Shaping a minibinder for a Streptomyces thioesterase domain protein

The target is a thioesterase domain-containing protein from Streptomyces albicerus, possibly just one domain of it. Its site is largely hydrophobic, made of an exposed strand with helices and loops around it.

Target sequence: MLKIQPEGPFHLIGWSYGGTVVQAVAEALDRRGHEIAFVAILDSQPGGHGFTEIHAGKTLSDYRAELEEFFGQYIGTDNRQDFLDAMARVLANNTTLMMAFESPVYRGDVLFFSATLQDQSYAHLWRPYVLGSIEVHDVRATHHEMNMPAAVAEVMQVINRKLAELAE

Starting minibinder, 88 residues: SLNPLRIIAFGFVLIRNGDRVLLSIVGVEDEDGNIYRYDVVIDSDGIRAIIYNFNSGEETVIEFDRDDFPDDSEFEIAFSALFRALEQ

Computed backbone of the complex, before any changes:
């Protein structure tokens, strides 16, 4: 009598801590019997051991320096220090939450988008948390640039190609 | 043109469930230290960006016309609507 619309298929895309979240969401949805069409992770790290090894020991000063390096040219001179301090506290809090979170083991496949304009690479950290394939695609961006229109356009070109393949 | 807080976003999540799309981004901060969540929703009611100010509790809704995105997939529409909302 009630029409129950089927859930899914689900398409999940996440950048930074959002990538850690969507992999966990994908595992939970899959465990509940939902269909996952794809999972795309944009330069994110898994929670737990791997995340802690990279981020352990960072102080508010370290986060502030990172924010100033990547975003300092966009910040005015008035209230600059208070602004940087506030943003550093948000970043540190989110990082602390991710250190406490243990990423689950997802049995499906993952598309991983790697930011190549930086020294670090994170795709290999996902191996213990993904039983399916991890298909890596390079994006000409830094981690913090992954949310910018140019990087998103590169990601969407790959995703649109994958969507076309799935519809065949 | 000087909207650096849209660059300092700490992550986004996009979830498509059938014909419905949600794109959510948190950690966008303006010059006054306000922290926002931007949600873009695409469903049978249309395309809208919802801007939630954590400091004040205020919520702003921006509606978009699908005809403004004639060649875009729903994923591309979601990001385009987000970028336009961030420019507000």
């Amino acid at each position: 009598m009630l029409k129950i619309q089927p859930e899914g298929p689900f398409h999940l895309i996440g950048w930074s801590y959002g990538g850690t979240v969507v992999q966990a969401v994908a595992e939970a949805l899959d465990r509940r019997g939902h269909e996952i069409a794809f999972v795309a992770i944009l330069d994110s790290q898994p929670g737990g051991h791997g995340f802690t090894e990279i981020h352990a020991g960072k102080t508010l000063s370290d986060y502030r320096a990172e924010l100033e390096e990547f975003f300092g040219q966009y910040i005015g001179t008035d209230n600059r220090q208070d602004f940087l301090d506030a943003m550093a506290r948000v970043l540190a809090n989110n990082t602390t939450l991710m250190m406490a979170f243990e990423s689950p083991v997802y049995r499906g496949d993952v598309l991983f988008f790697s930011a190549t304009l930086q020294d670090q690479s994170y795709a290999h950290l996902w191996r213990p948390y993904v039983l399916g394939s991890i298909e890596v695609h390079d994006v000409r961006a830094t981690h913090h640039e992954m949310n910018m229109p140019a990087a998103v356009a590169e990601v969407m070109q790959v995703i649109n190609r994958k969507l076309a393949e799935l519809a065949e | 043109s000087l909207n650096p807080l849209r660059i300092i976003a700490f992550g986004f999540v996009l979830i498509r469930n059938g014909d419905r799309v949600l794109l959510s981004i948190v950690g966008v901060e303006d010059e006054d230290g306000n922290i926002y969540r931007y949600d873009v929703v695409i469903d049978s009611d249309g395309i809208r960006a919802i801007i939630y100010n954590f400091n004040s509790g205020e919520e702003t809704v921006i509606e978009f016309d699908r005809d403004d995105f004639p060649d875009d997939s729903e994923f591309e529409i979601a990001f385009s609507a987000l970028f336009r909302a961030l420019e507000q």

The binder's first strand pairs, backbone to backbone, with target His11, Ile13 and Trp15, while its helix lies against target Val152 and Met156. Every verdict on binding here, like every structure, is computed rather than measured. Each round starts from the best design so far and is compared with it.

Q: In round 1, would L5M, E29W and F83L disrupt binding to the target?

A: Yes, predicted binding is severely disrupted, and the starting design stays. Binder Leu5 has no steady contact, Glu29 rests against target Phe83, and the binder's own Phe83 reaches from its helix to target Pro149 and Val152. The variant cannot be placed reliably, so its contacts are unknown and no single mutation can be blamed.

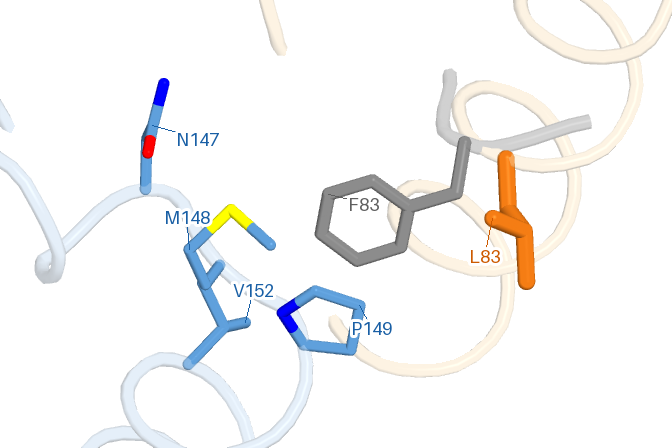
F83L, overlaid on the earlier pose near target Pro149 and Val152, with the old side chain gray, the new one orange and target residues blue. Throughout, dashed lines are the polar contacts of just the one model drawn; the discussion ignores those that don't recur across predictions.

Q: How would you describe the impact of I25E in round 2?

A: Strongly positive, the prediction says, and this becomes the best design so far. On the binder's second strand, Ile25 makes no lasting contact, whereas Glu25 hydrogen-bonds to target Asn147. Binder Ile35 also gains contact with target Val90. The likely benefit is a carboxylate that accepts a hydrogen bond from the asparagine, as isoleucine's side chain cannot.

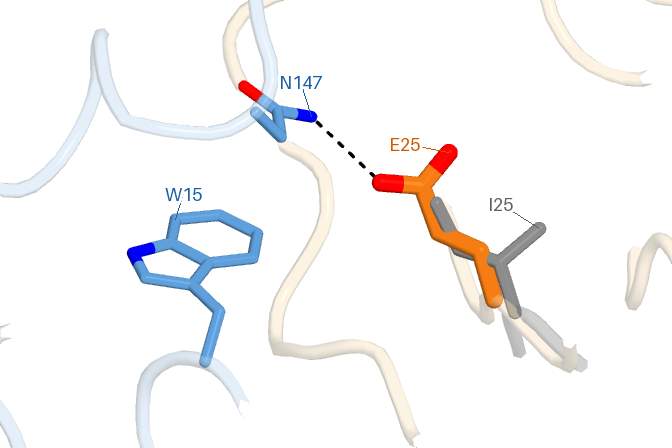
I25E beside target Trp15 and Asn147.

Q: Would round 3's R16K variant bind less well than the best design so far?

A: No, it is expected to bind about as well, and it is not kept. Binder Lys16 preserves arginine's backbone pairing and packing with target His11, plausibly because both are long and positively charged.

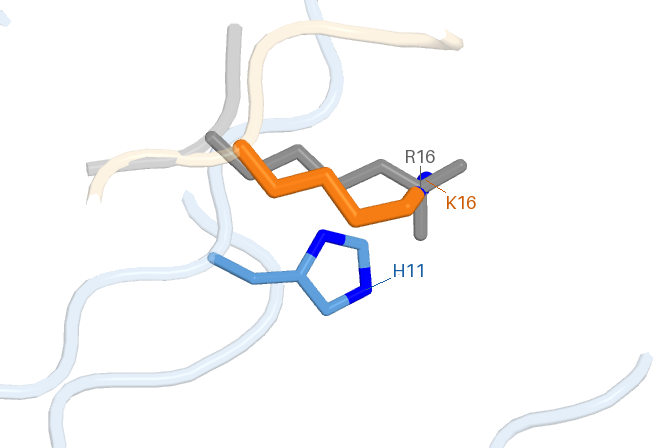
R16K beside target His11.

Q: In round 4, do P4N, G11S and L14V loosen the binder's hold?

A: No, the modelled hold is much the same, and none is carried forward. Binder loop residue 4 trades contact with target Tyr74 for a hydrogen bond to the Gly76 backbone. In the first strand, Ser11 reaches target Tyr17, and Val14, still hydrophobic, keeps leucine's pairing and packing with target Ile13.

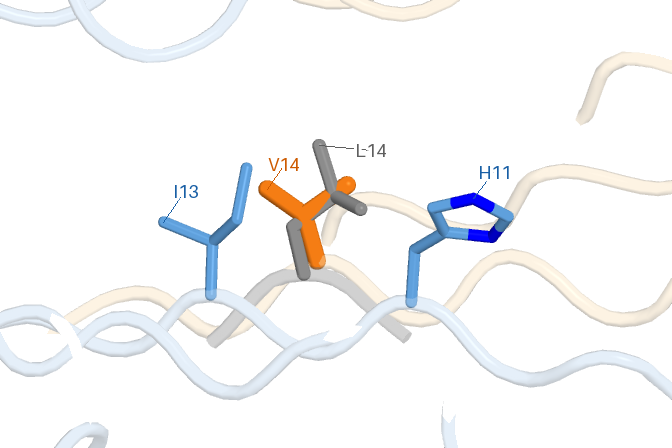
L14V beside target His11 and Ile13.

Q: Up, down or flat: binding after R16Q, F54Y and S73N in round 5?

A: Far down, by prediction, so all are dropped. Beforehand, binder Arg16 pairs with target His11, while in the loops Phe54 has no regular partner and Ser73 only grazes target Met156 and Asn160. The variant has no dependable placement. Arg16 is the most engaged of these residues, but this round cannot separate their effects.

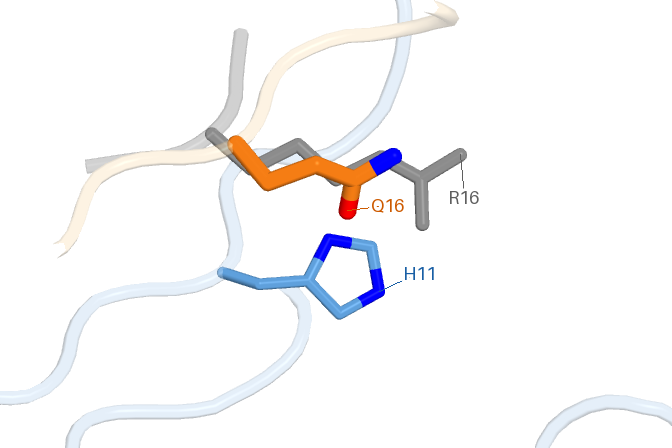
R16Q beside target His11.

Q: Would P4V, L14T and F79M disrupt binding in round 6?

A: Yes, computed binding falls sharply, leaving no trustworthy complex, and the set is discarded. Binder Pro4 ordinarily touches target Tyr74, Leu14 meets target Ile13, and helix residue Phe79 covers target Val152 and Met156. A polar threonine or the loss of an aromatic ring may suit these greasy surfaces poorly.

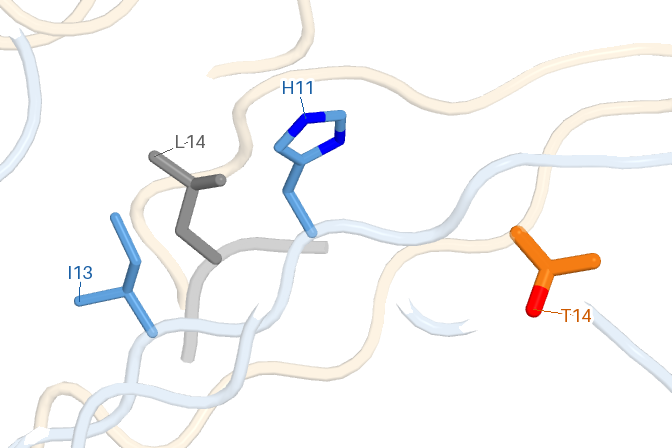
L14T, overlaid on the earlier pose near target His11 and Ile13.

Q: What is the impact of R16Q alone in round 7?

A: Strongly negative, as modelled, so binder Arg16 stays. This mutation suffices to leave the binder without a convincing placement, and could account for round 5. Since lysine is tolerated beside target His11, positive charge or length probably matters, although the backbone pairing does not explain why.

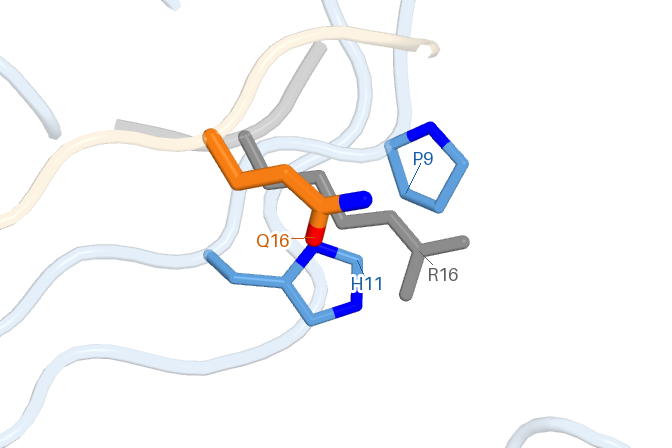
R16Q beside target Pro9 and His11.

Q: Would round 8's G11S variant bind less well?

A: No, about as well in the prediction, and it is not adopted. Binder Gly11 only brushes target Trp15 and Ser16. Ser11 reaches target Tyr17, but binder Phe10 loses target Tyr17 and Leu91, and binder Phe12 loses target Gly14. The gain and losses may cancel.

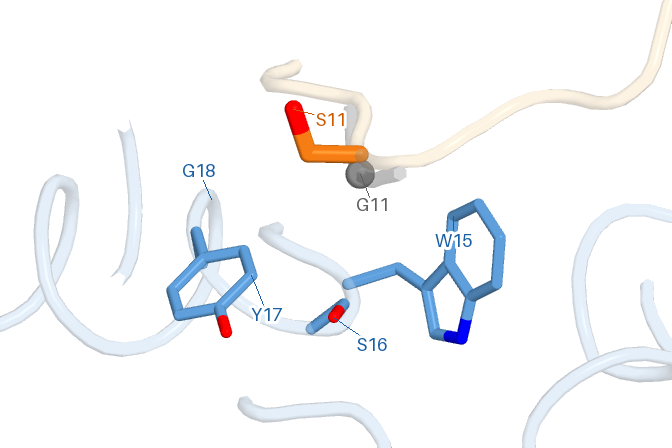
G11S among target Trp15, Ser16, Tyr17 and Gly18.

Q: Does I8V, in round 9, reduce how well the binder holds on?

A: No, the predicted hold is essentially unaffected, and Ile8 remains. In this binder loop, the shorter valine still meets target Phe71 and Met87 but misses target Phe83, suggesting that this last contact is dispensable.

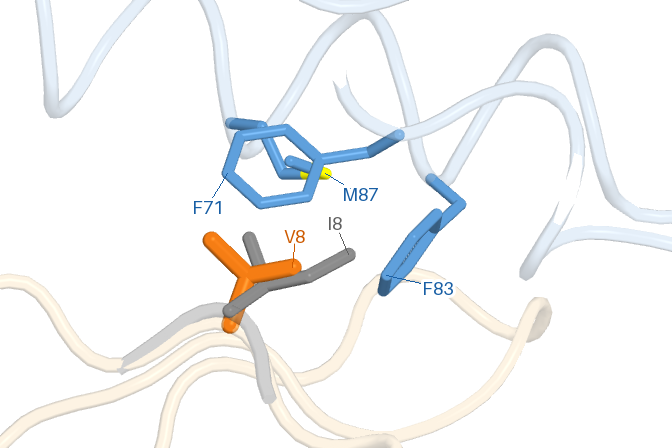
I8V beside target Phe71, Phe83 and Met87.

Q: Up, down or flat after N17V, I35D and S73N in round 10?

A: Up, by computation, and all three enter the best design so far. In the first strand, Val17 replaces asparagine's hydrogen bonds to target Glu7 and Gly8 with packing, and still touches target Phe10. In the third, Asp35 gives up target Val90. Binder Asn73, longer than serine, hydrogen-bonds to target Asn160. The new packing or the new bond may help, but neither is tested alone.

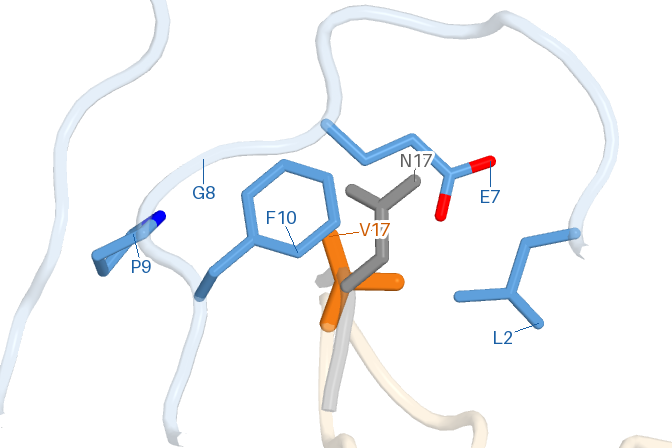
N17V beside target Glu7, Gly8 and Phe10.

Q: Would R20A, E25S and D30N disrupt binding in round 11?

A: Yes, predicted binding weakens, and these second-strand mutations are dropped. Ala20 loses arginine's salt bridge to target Glu7, and Ser25 loses the bond to target Asn147. Asn30 keeps contact with target Phe83 and adds a hydrogen bond to the target's Tyr74 backbone, apparently too little to compensate.

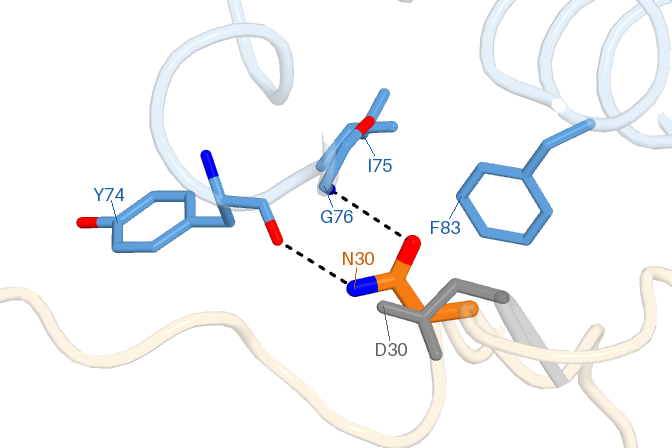
D30N beside target Tyr74 and Phe83.

Q: How would you describe the impact of L14Q, F75L and E76F in round 12?

A: Very negative, in the model, which finds no reliable arrangement, so none is kept. Binder Leu14 had lain against target Ile13, and Phe75 against target His11, Ile13, Phe38, Met156 and Leu163. Binder Glu76 had bonded to target Asn160. A more polar strand, a less filled hydrophobic patch and a lost hydrogen bond could each contribute.

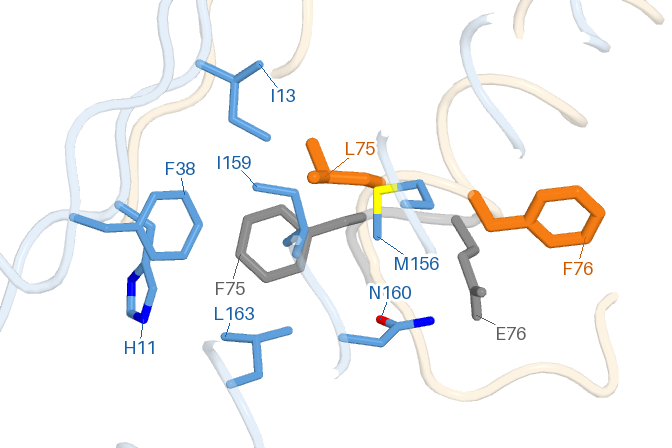
F75L and E76F, overlaid on the earlier pose near target Phe38, Met156, Asn160 and Leu163.

Q: Would round 13's F12Q variant bind less well than the best design so far?

A: Yes, it is predicted to bind far less well, with no credible placement, and is set aside. Binder Phe12 pairs with the backbone of target Trp15 and nestles against that residue, Gly14 and Asn147. Glutamine offers the same backbone, so the large nonpolar ring is probably what is missed.

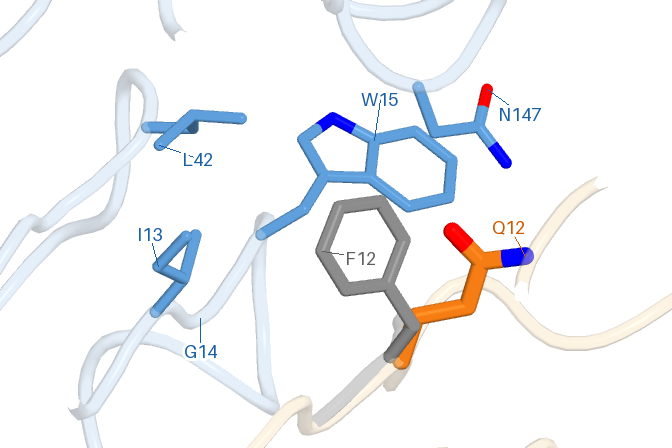
F12Q among target Gly14, Trp15 and Asn147.

Q: In round 14, do G27E, D67S and N73S weaken the hold?

A: Yes, the computed hold is reduced, and they are not retained. Binder positions 27, in the second strand, and 67, in a loop, have no stable contact before or after, and Ser73 still bonds to target Asn160. Binder Leu5 loses its packing against target Tyr74, but the contacts do not clearly explain the decline.

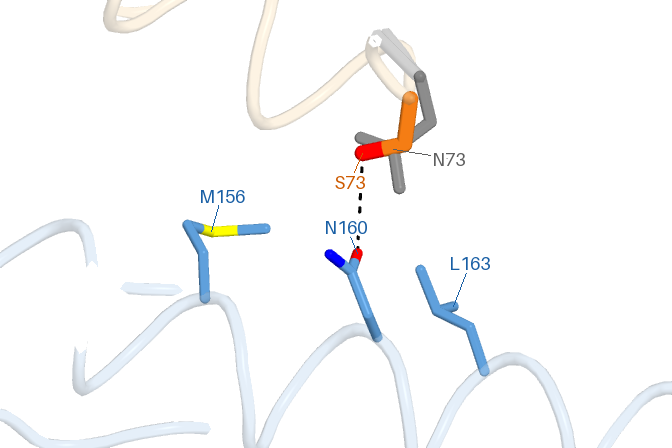
N73S beside target Met156, Asn160 and Leu163.

Q: Up, down or flat after L5P, V26D and F83Y in round 15?

A: Up, as predicted, making this the best design so far. Binder Asp26 hydrogen-bonds to target Tyr17, where valine had no steady partner. Binder Tyr83 keeps target Pro149 and trades Met148 and Val152 for a bond to the target's Asn147 backbone. Pro5 gives up target Phe71 and Tyr74, and the binder shifts, parting its Asp30 from target Phe83 and its Phe79 from target Met156. The new bonds may outweigh these losses, though the credit belongs to the set.

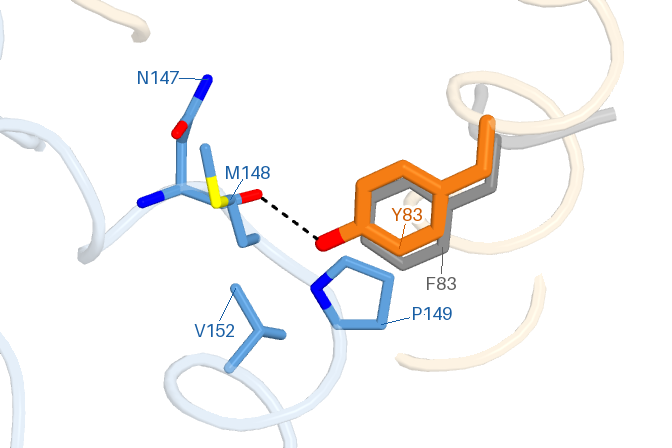
F83Y beside target Asn147, Met148, Pro149 and Val152.

Q: Would V13I disrupt binding in round 16?

A: No, modelled binding looks undisturbed, and Val13 stays. Either side chain reaches from the first strand to target Gly18, Val21 and Val22, so this hydrophobic spot seems to accept an extra carbon without rewarding it.

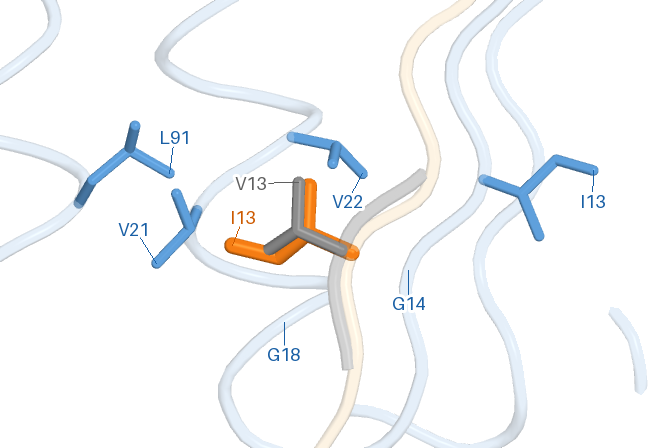
V13I near target Gly18, Val21 and Val22, with the old binder overlaid on the new pose.

Q: What is the impact of F10L, L22F and E76V in round 17?

A: Strongly negative, by prediction, and the mutations are dropped. Binder Leu10 keeps the backbone bond to target Ser16 and contact with Leu91, but exchanges target Tyr17 for Val90. Binder Val76 loses target Met156 and Asn160, while second-strand position 22 stays unengaged. Losing the aromatic contact, the helix's hydrogen bond or both may be responsible.

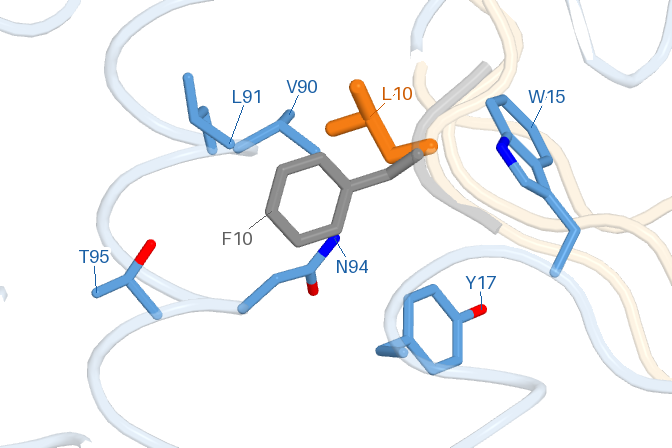
F10L among target Tyr17, Val90 and Leu91.

The best design overall comes from round 15 and carries L5P, N17V, I25E, V26D, I35D, S73N and F83Y. It is predicted to bind far better than the start, with a confidently modelled interface.

Final sequence: SLNPPRIIAFGFVLIRVGDRVLLSEDGVEDEDGNDYRYDVVIDSDGIRAIIYNFNSGEETVIEFDRDDFPDDNEFEIAFSALYRALEQ

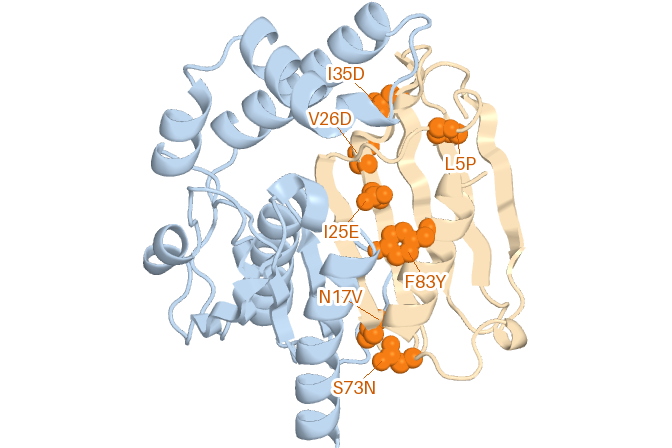
The whole final complex, with the target pale blue, the binder pale orange and side chains that differ from the start as orange spheres.

The predictions favor a binder strand paired with target His11, Ile13 and Trp15. Along it, they favor a large nonpolar ring at position 12, a long positive side chain at 16, aliphatic residues at 13 and 14, and perhaps an aromatic at 10. On the binder's helix, Phe75 and Phe79 cover hydrophobic surface while Glu76 bonds to target Asn160, although these are only ever changed alongside other residues.

Around that core, the predictions favor hydrogen-bonding side chains, most clearly binder Glu25 facing target Asn147. Binder Asp26, Asn73 and Tyr83 fit the same pattern, with support only from combined mutations. Small aliphatic swaps at binder positions 8 and 13 make little predicted difference. The changes to avoid are glutamine at 12 or 16 and, less certainly, polar residues at 14, removal of the helix's aromatic rings, and loss of the polar contacts made by binder Arg20, Glu25 and Glu76.